The target was a malectin domain-containing protein from Planctomycetaceae.

Target sequence: MTARDHGWVASSGVTGLQTLTIRLDKTAKAPRSYTVRLHFCEPDDVKPGQRVFDVRLGGKSVLEEFDVMATTRTRPKAVVREFKKVTAATELTIDLVARTGTPLLNGVEIVAEDLNRE

Starting binder: GYWIPLKYQDKPILIPVYDVPPDRIEIEFDEEENIVRVYIEDKNGRVVRVYEVDPDTGRIKRLL

All structures and binding outcomes described here were computational predictions, not measurements.

## Mutant 1

The binder was changed from I to S at position 13, a second-strand site without stable target contact. Next to the starting design, the mutant was predicted to bind worse and was dropped. S13 also made no stable contact, leaving the decline unexplained.

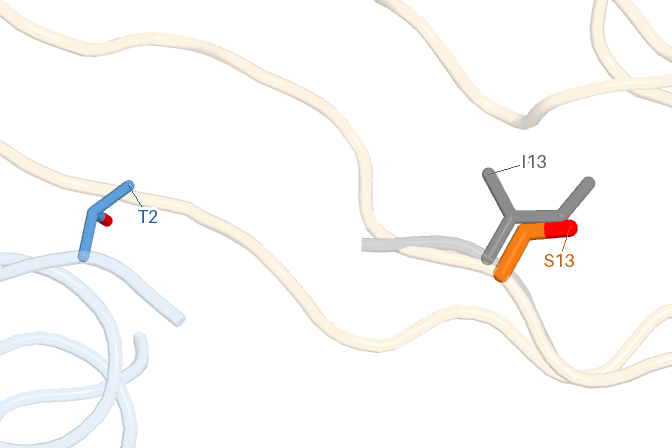
I to S at position 13, with the old side chain gray, the new one orange and target T2 blue. Throughout, dashed lines are the polar contacts of just the one model drawn; only those that persist from model to model count as bonds in the text.

## Mutant 2

Here W to A at position 3 was examined, where the binder's first strand made a backbone hydrogen bond with target G13. Predicted binding was enhanced, and this mutant became the current lead. A3 kept that bond, suggesting that the indole ring was dispensable.

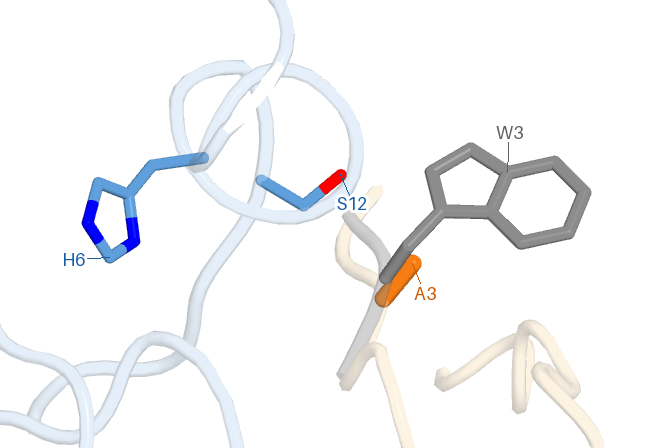
W to A at position 3, near target H6 and S12.

## Mutant 3

D to H at position 23 replaced a third-strand residue that paired with the backbone of target Q18 and T19 and also hydrogen-bonded to Q18. In predicted binding, the mutant underperformed the current lead. Histidine preserved the pairing but traded the additional bond for packing, probably a poor exchange beside a polar glutamine.

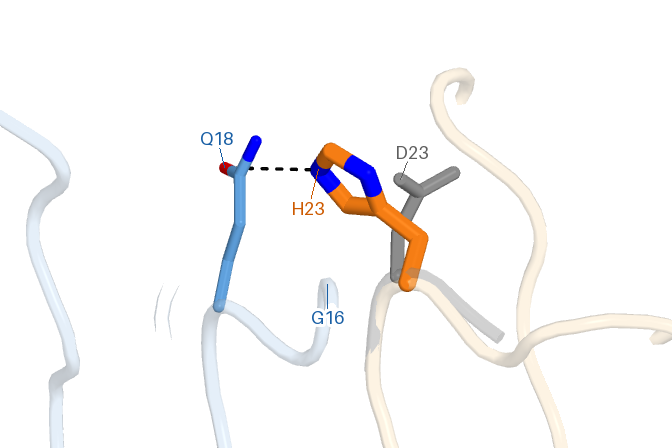
D to H at position 23, near target G16 and Q18.

## Mutant 4

This mutant combined A to D at position 3, I to T at position 4 and V to S at position 17. Binder A3 had bonded to target G13, while I4 rested against target V14 and V17 grazed it. Next to the current lead, the mutant was predicted to bind far worse. The binder shifted, and although S17 bonded to target G13, binder P5 lost target W8 and V108. Polar groups probably suited the surface around V14 poorly.

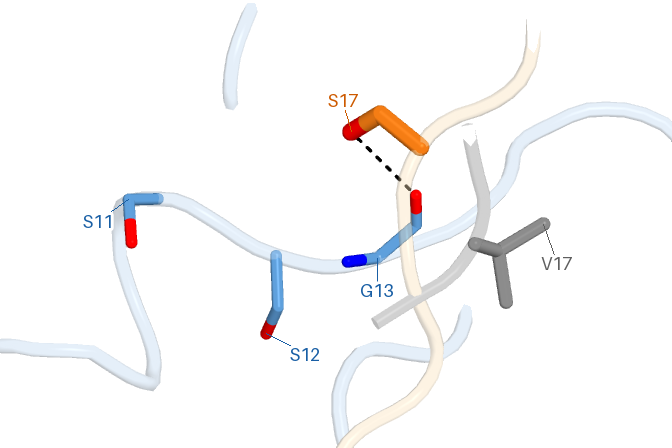
V to S at position 17, with the old binder overlaid on the new pose near target S11, S12 and G13.

## Mutant 5

Here Y to F at position 8, D to N at position 23 and R to H at position 24 were examined. The old residues contacted target L24 and I110, Q18 and T19, and T19, respectively. Predicted binding was diminished. F8 packed as before and H24 gained a hydrogen bond to target T19, but N23 lost the additional bond to Q18, a possible contributor.

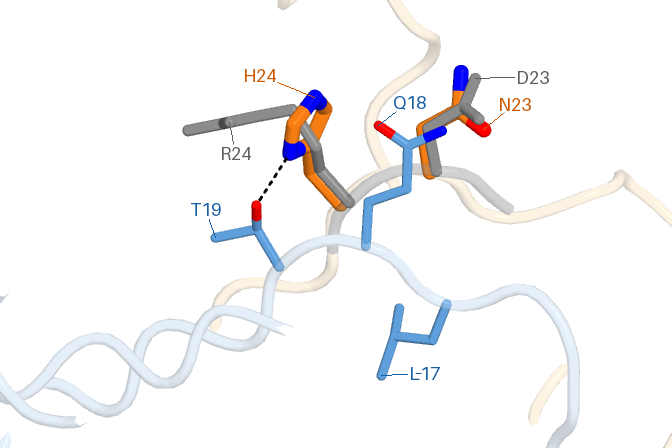
D to N at position 23 and R to H at position 24, near target L17, Q18 and T19.

## Mutant 6

R to H at position 24 was tested alone, replacing the arginine lying against target T19. Modelled binding fell far short of the current lead. Histidine retained that packing and hydrogen-bonded to target T21, so the contacts did not explain the large decline.

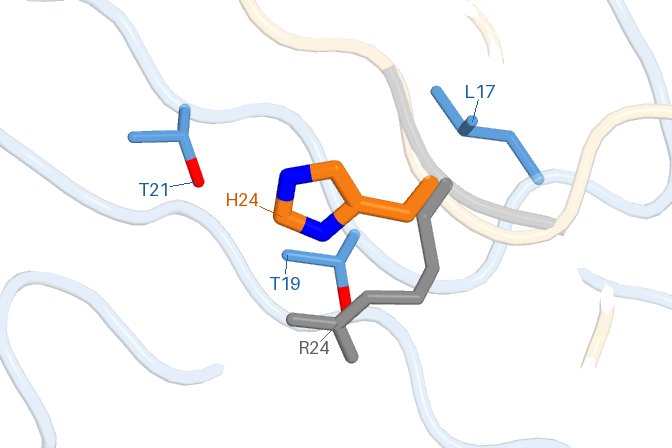
R to H at position 24, near target L17, T19 and T21.

## Mutant 7

The first strand received A to Y at position 3, I to L at position 4 and Y to F at position 8. These sites had contacted target G13, V14, and L24 and I110, respectively. Next to the current lead, the mutant was predicted to bind better, and it took over that role. L4 additionally reached target L105 and N106, and F8 reached Y34, while Y3 kept its backbone bond. Fuller nonpolar packing probably helped, although no mutation was isolated.

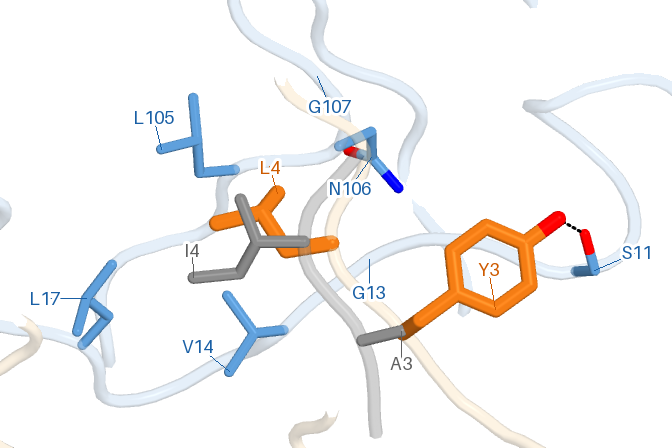
I to L at position 4 and A to Y at position 3, near target G13, V14, L105 and N106.

## Mutant 8

Here F to W at position 8, R to L at position 24 and F to K at position 29 were examined. Binder F8 had contacted target L24, Y34 and I110, R24 had brushed L17 and T19, and F29 had covered I22. Predicted binding was greatly diminished. The binder moved, and none of the new residues held a stable contact. An oversized ring or a charge beside target I22 may have disrupted the fit.

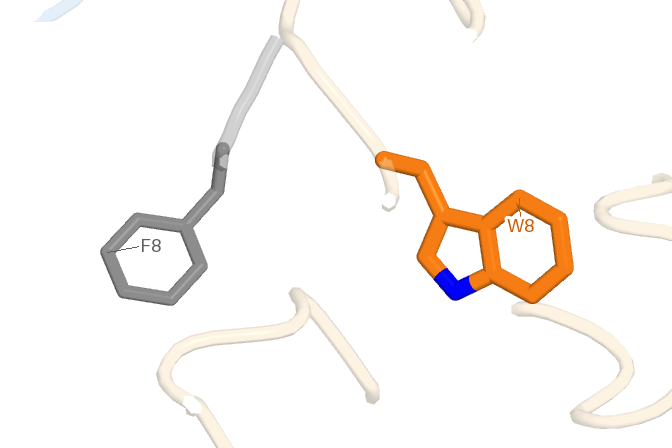
F to W at position 8, with the old binder overlaid on the new pose.

## Mutant 9

L to F at position 6 enlarged a first-strand residue touching target I22 and V108. The mutant's predicted binding underperformed the current lead. F6 additionally reached target I110, but binder L4, F8 and Q9 lost target N106, Y34 and V111, respectively. In this background, the ring may have displaced its neighbours.

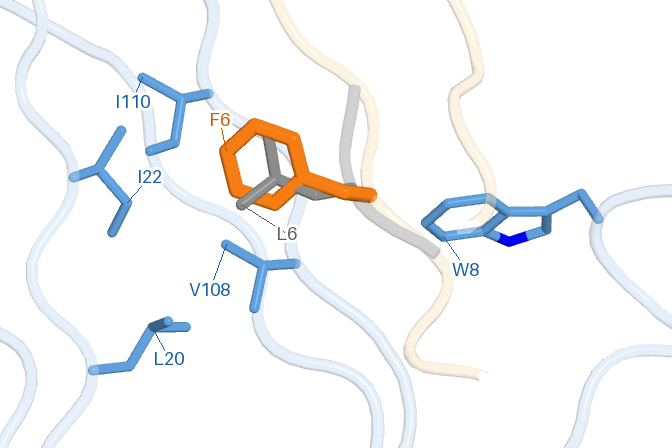
L to F at position 6, near target I22, V108 and I110.

## Mutant 10

This mutant carried Y to W at position 2, F to Y at position 8 and F to L at position 29. Binder Y2 had skimmed target S11 to G13, F8 had met L24, Y34 and I110, and F29 had touched I22. Relative to the current lead, it was predicted to bind worse. W2 remained peripheral and L29 kept its contact, but Y8 lost target Y34, perhaps because its hydroxyl fitted poorly.

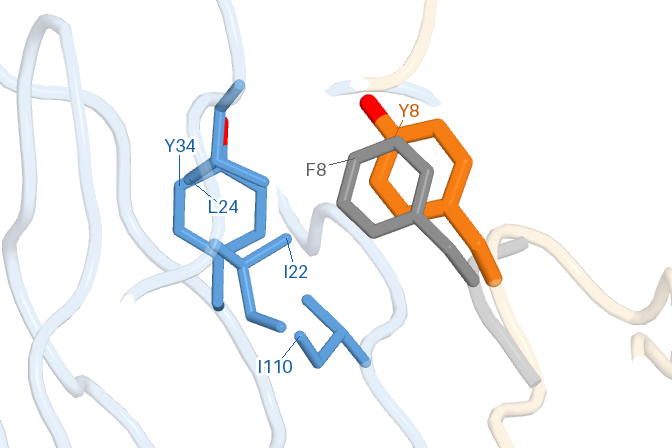
F to Y at position 8, near target L24, Y34 and I110.

## Mutant 11

Here K to R at position 7 was examined, where the binder's backbone paired with target V108 and I110. Predicted binding was essentially unaffected, and lysine was retained. Arginine preserved the pairing and formed a salt bridge with target E109, whose benefit may have been offset by desolvation.

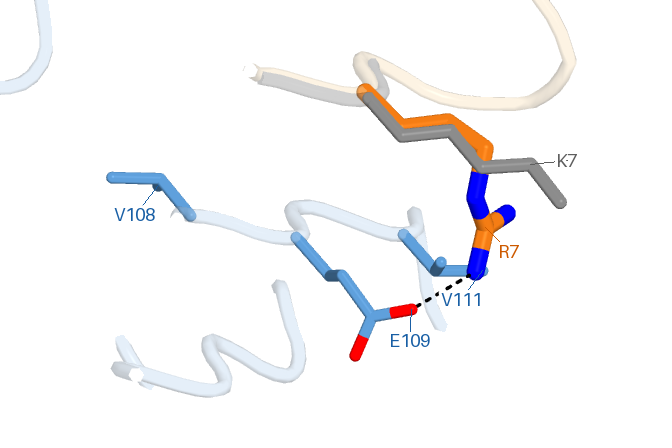
K to R at position 7, near target V108, E109 and V111.

## Mutant 12

L to Q at position 4 accompanied E to D at position 26 and E to I at position 28. The leucine had contacted target V14, L105 and N106, and both glutamates had formed salt bridges with target R23. Computed binding greatly underperformed the current lead. The binder could not be placed reliably, so lost nonpolar packing and charge pairing were only plausible causes.

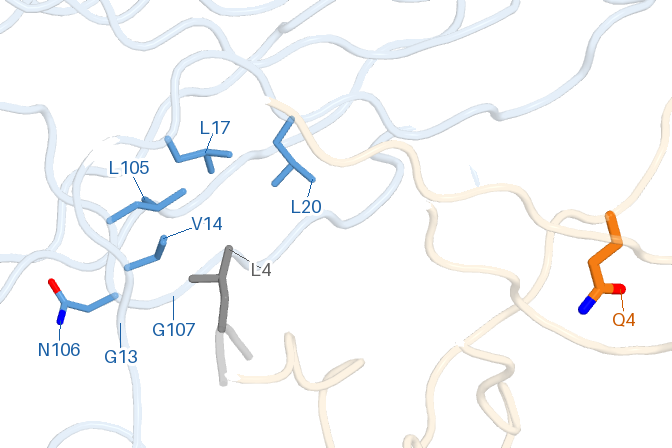
L to Q at position 4, overlaid on the earlier pose near target V14, L105 and N106.

## Mutant 13

L to F at position 6 was combined with P to R at position 21 and D to N at position 42. L6 had touched target I22 and V108, whereas the other sites lay in loops without stable contact. Next to the current lead, the mutant was predicted to bind better and replaced it. F6 again reached target I110, but its neighbours now kept target N106, Y34 and V111. Because F6 alone had been unfavorable, one or both loop mutations apparently helped indirectly.

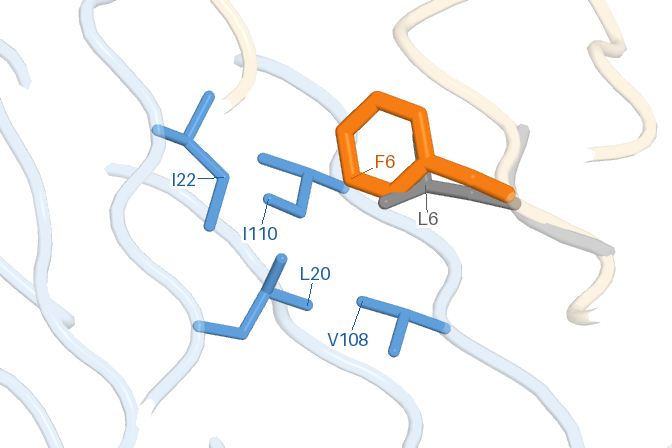
L to F at position 6, near target L20, I22, V108 and I110.

## Mutant 14

Here L to V at position 4, P to G at position 22 and D to G at position 30 were examined. Binder L4 had contacted target V14, L105 and N106, P22 had rested on V14, and D30 had grazed K26. Predicted binding was sharply diminished. V4 reached only target G13 and V14, and neither glycine held a contact. Shorter reach and greater flexibility were likely contributors.

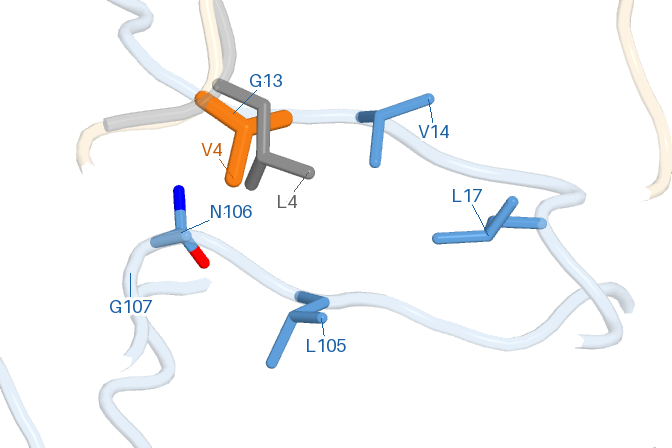
L to V at position 4, near target G13, V14, L105 and N106.

## Mutant 15

The mutations were P to S at position 5, I to W at position 13 and I to S at position 27. Besides backbone pairing, P5 had packed against target W8 and S12, and I27 against L20; I13 had no lasting contact. Predicted binding fell far below the current lead. S5 gained hydrogen bonds and W13 stayed uninvolved, while S27 lost target L20. The polar gains probably could not replace nonpolar burial.

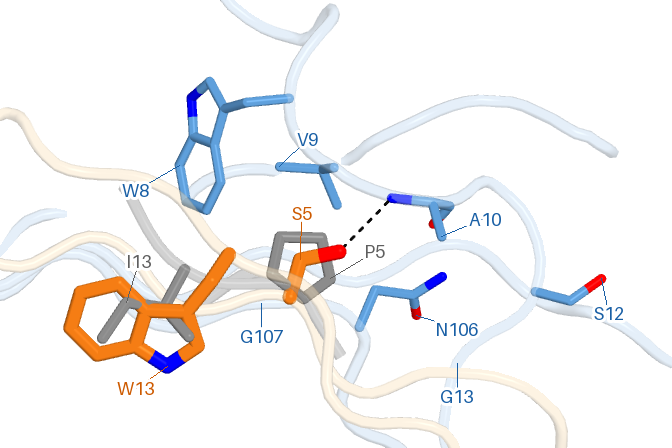
P to S at position 5 and I to W at position 13, with target W8, V9, A10 and N106.

## Mutant 16

G to Q at position 1 and Y to S at position 3, both sites bonded to target G13, joined I to S at position 27, which lay against target L20. Next to the current lead, the mutant was predicted to bind far worse. No dependable binding arrangement emerged. S27, shared with the preceding mutant, was a suspect but was never tested alone.

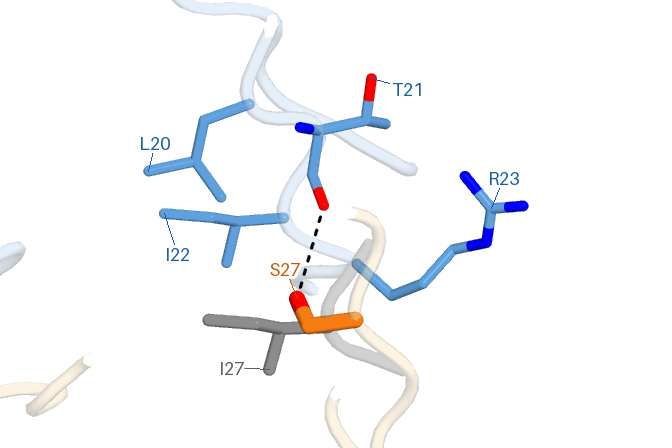
I to S at position 27, near target L20, T21, I22 and R23.

## Mutant 17

Here F to L at position 6, Q to P at position 9 and L to P at position 14 were examined. F6 had contacted target I22, V108 and I110, Q9 had hydrogen-bonded to I110 and A112, and L14 had no stable partner. Predicted binding was diminished. L6 lost target I110, P9 merely brushed it, and P14 remained uninvolved, suggesting a loosened end to the first strand.

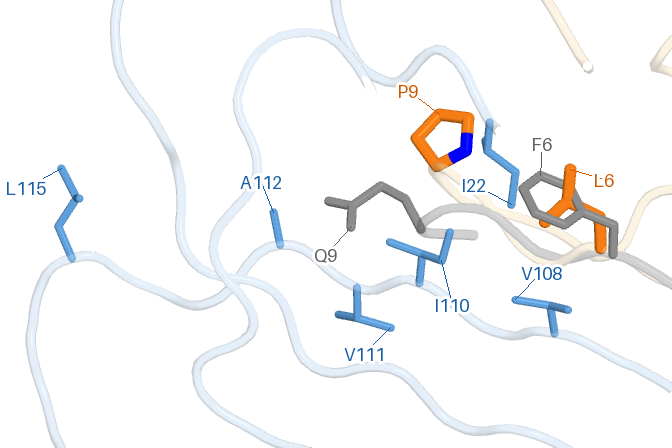
F to L at position 6 and Q to P at position 9, near target I22, V108, I110 and A112.

## Mutant 18

Q to P at position 9 was tested alone, replacing the loop residue that engaged target I110, V111 and A112. The mutant's predicted binding greatly underperformed the current lead. Only a glancing contact with I110 remained, probably because proline lacks both a backbone NH and glutamine's polar side chain. Why the preceding combination suffered less was unclear.

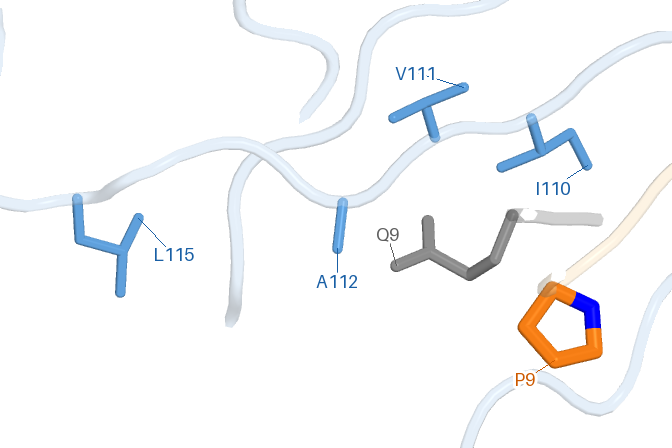
Q to P at position 9, near target I110, V111 and A112.

## What the predictions favored

Mutant 13 was the best design overall, with predicted binding far better than that of the start.

Final binder: GYYLPFKFQDKPILIPVYDVRPDRIEIEFDEEENIVRVYIENKNGRVVRVYEVDPDTGRIKRLL

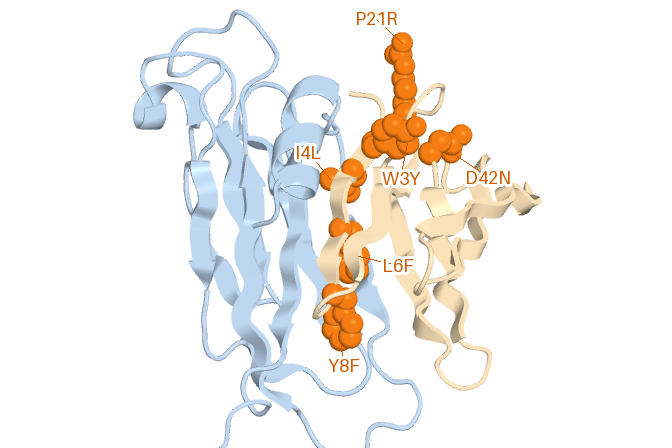
The final complex, with the target pale blue, the binder pale orange and side chains that differ from the start as orange spheres.

The predictions favored binder strands that paired with the target's backbone: positions 5 to 9 along target V108 to I110, and positions 23 to 29 along target Q18 to R23. Nonpolar side chains accompanied this pairing. Binder L4 lay against target V14 and L105, P5 against W8, F6 and F8 around I110, I25 and I27 against L20, and F29 against I22. F6 was favored only alongside the loop mutations.

Among polar binder residues, the predictions favored keeping Q9, D23 and R24, and the best design retained glutamates facing target R23. Position 7 accepted lysine or arginine, and position 3 bonded through its backbone with small or aromatic side chains. The predictions argued against proline at position 9 and histidine at 23 or 24. Less certainly, since these came only in combinations, they disfavored smaller or polar residues at positions 4 and 27 and rings larger than phenylalanine at position 8.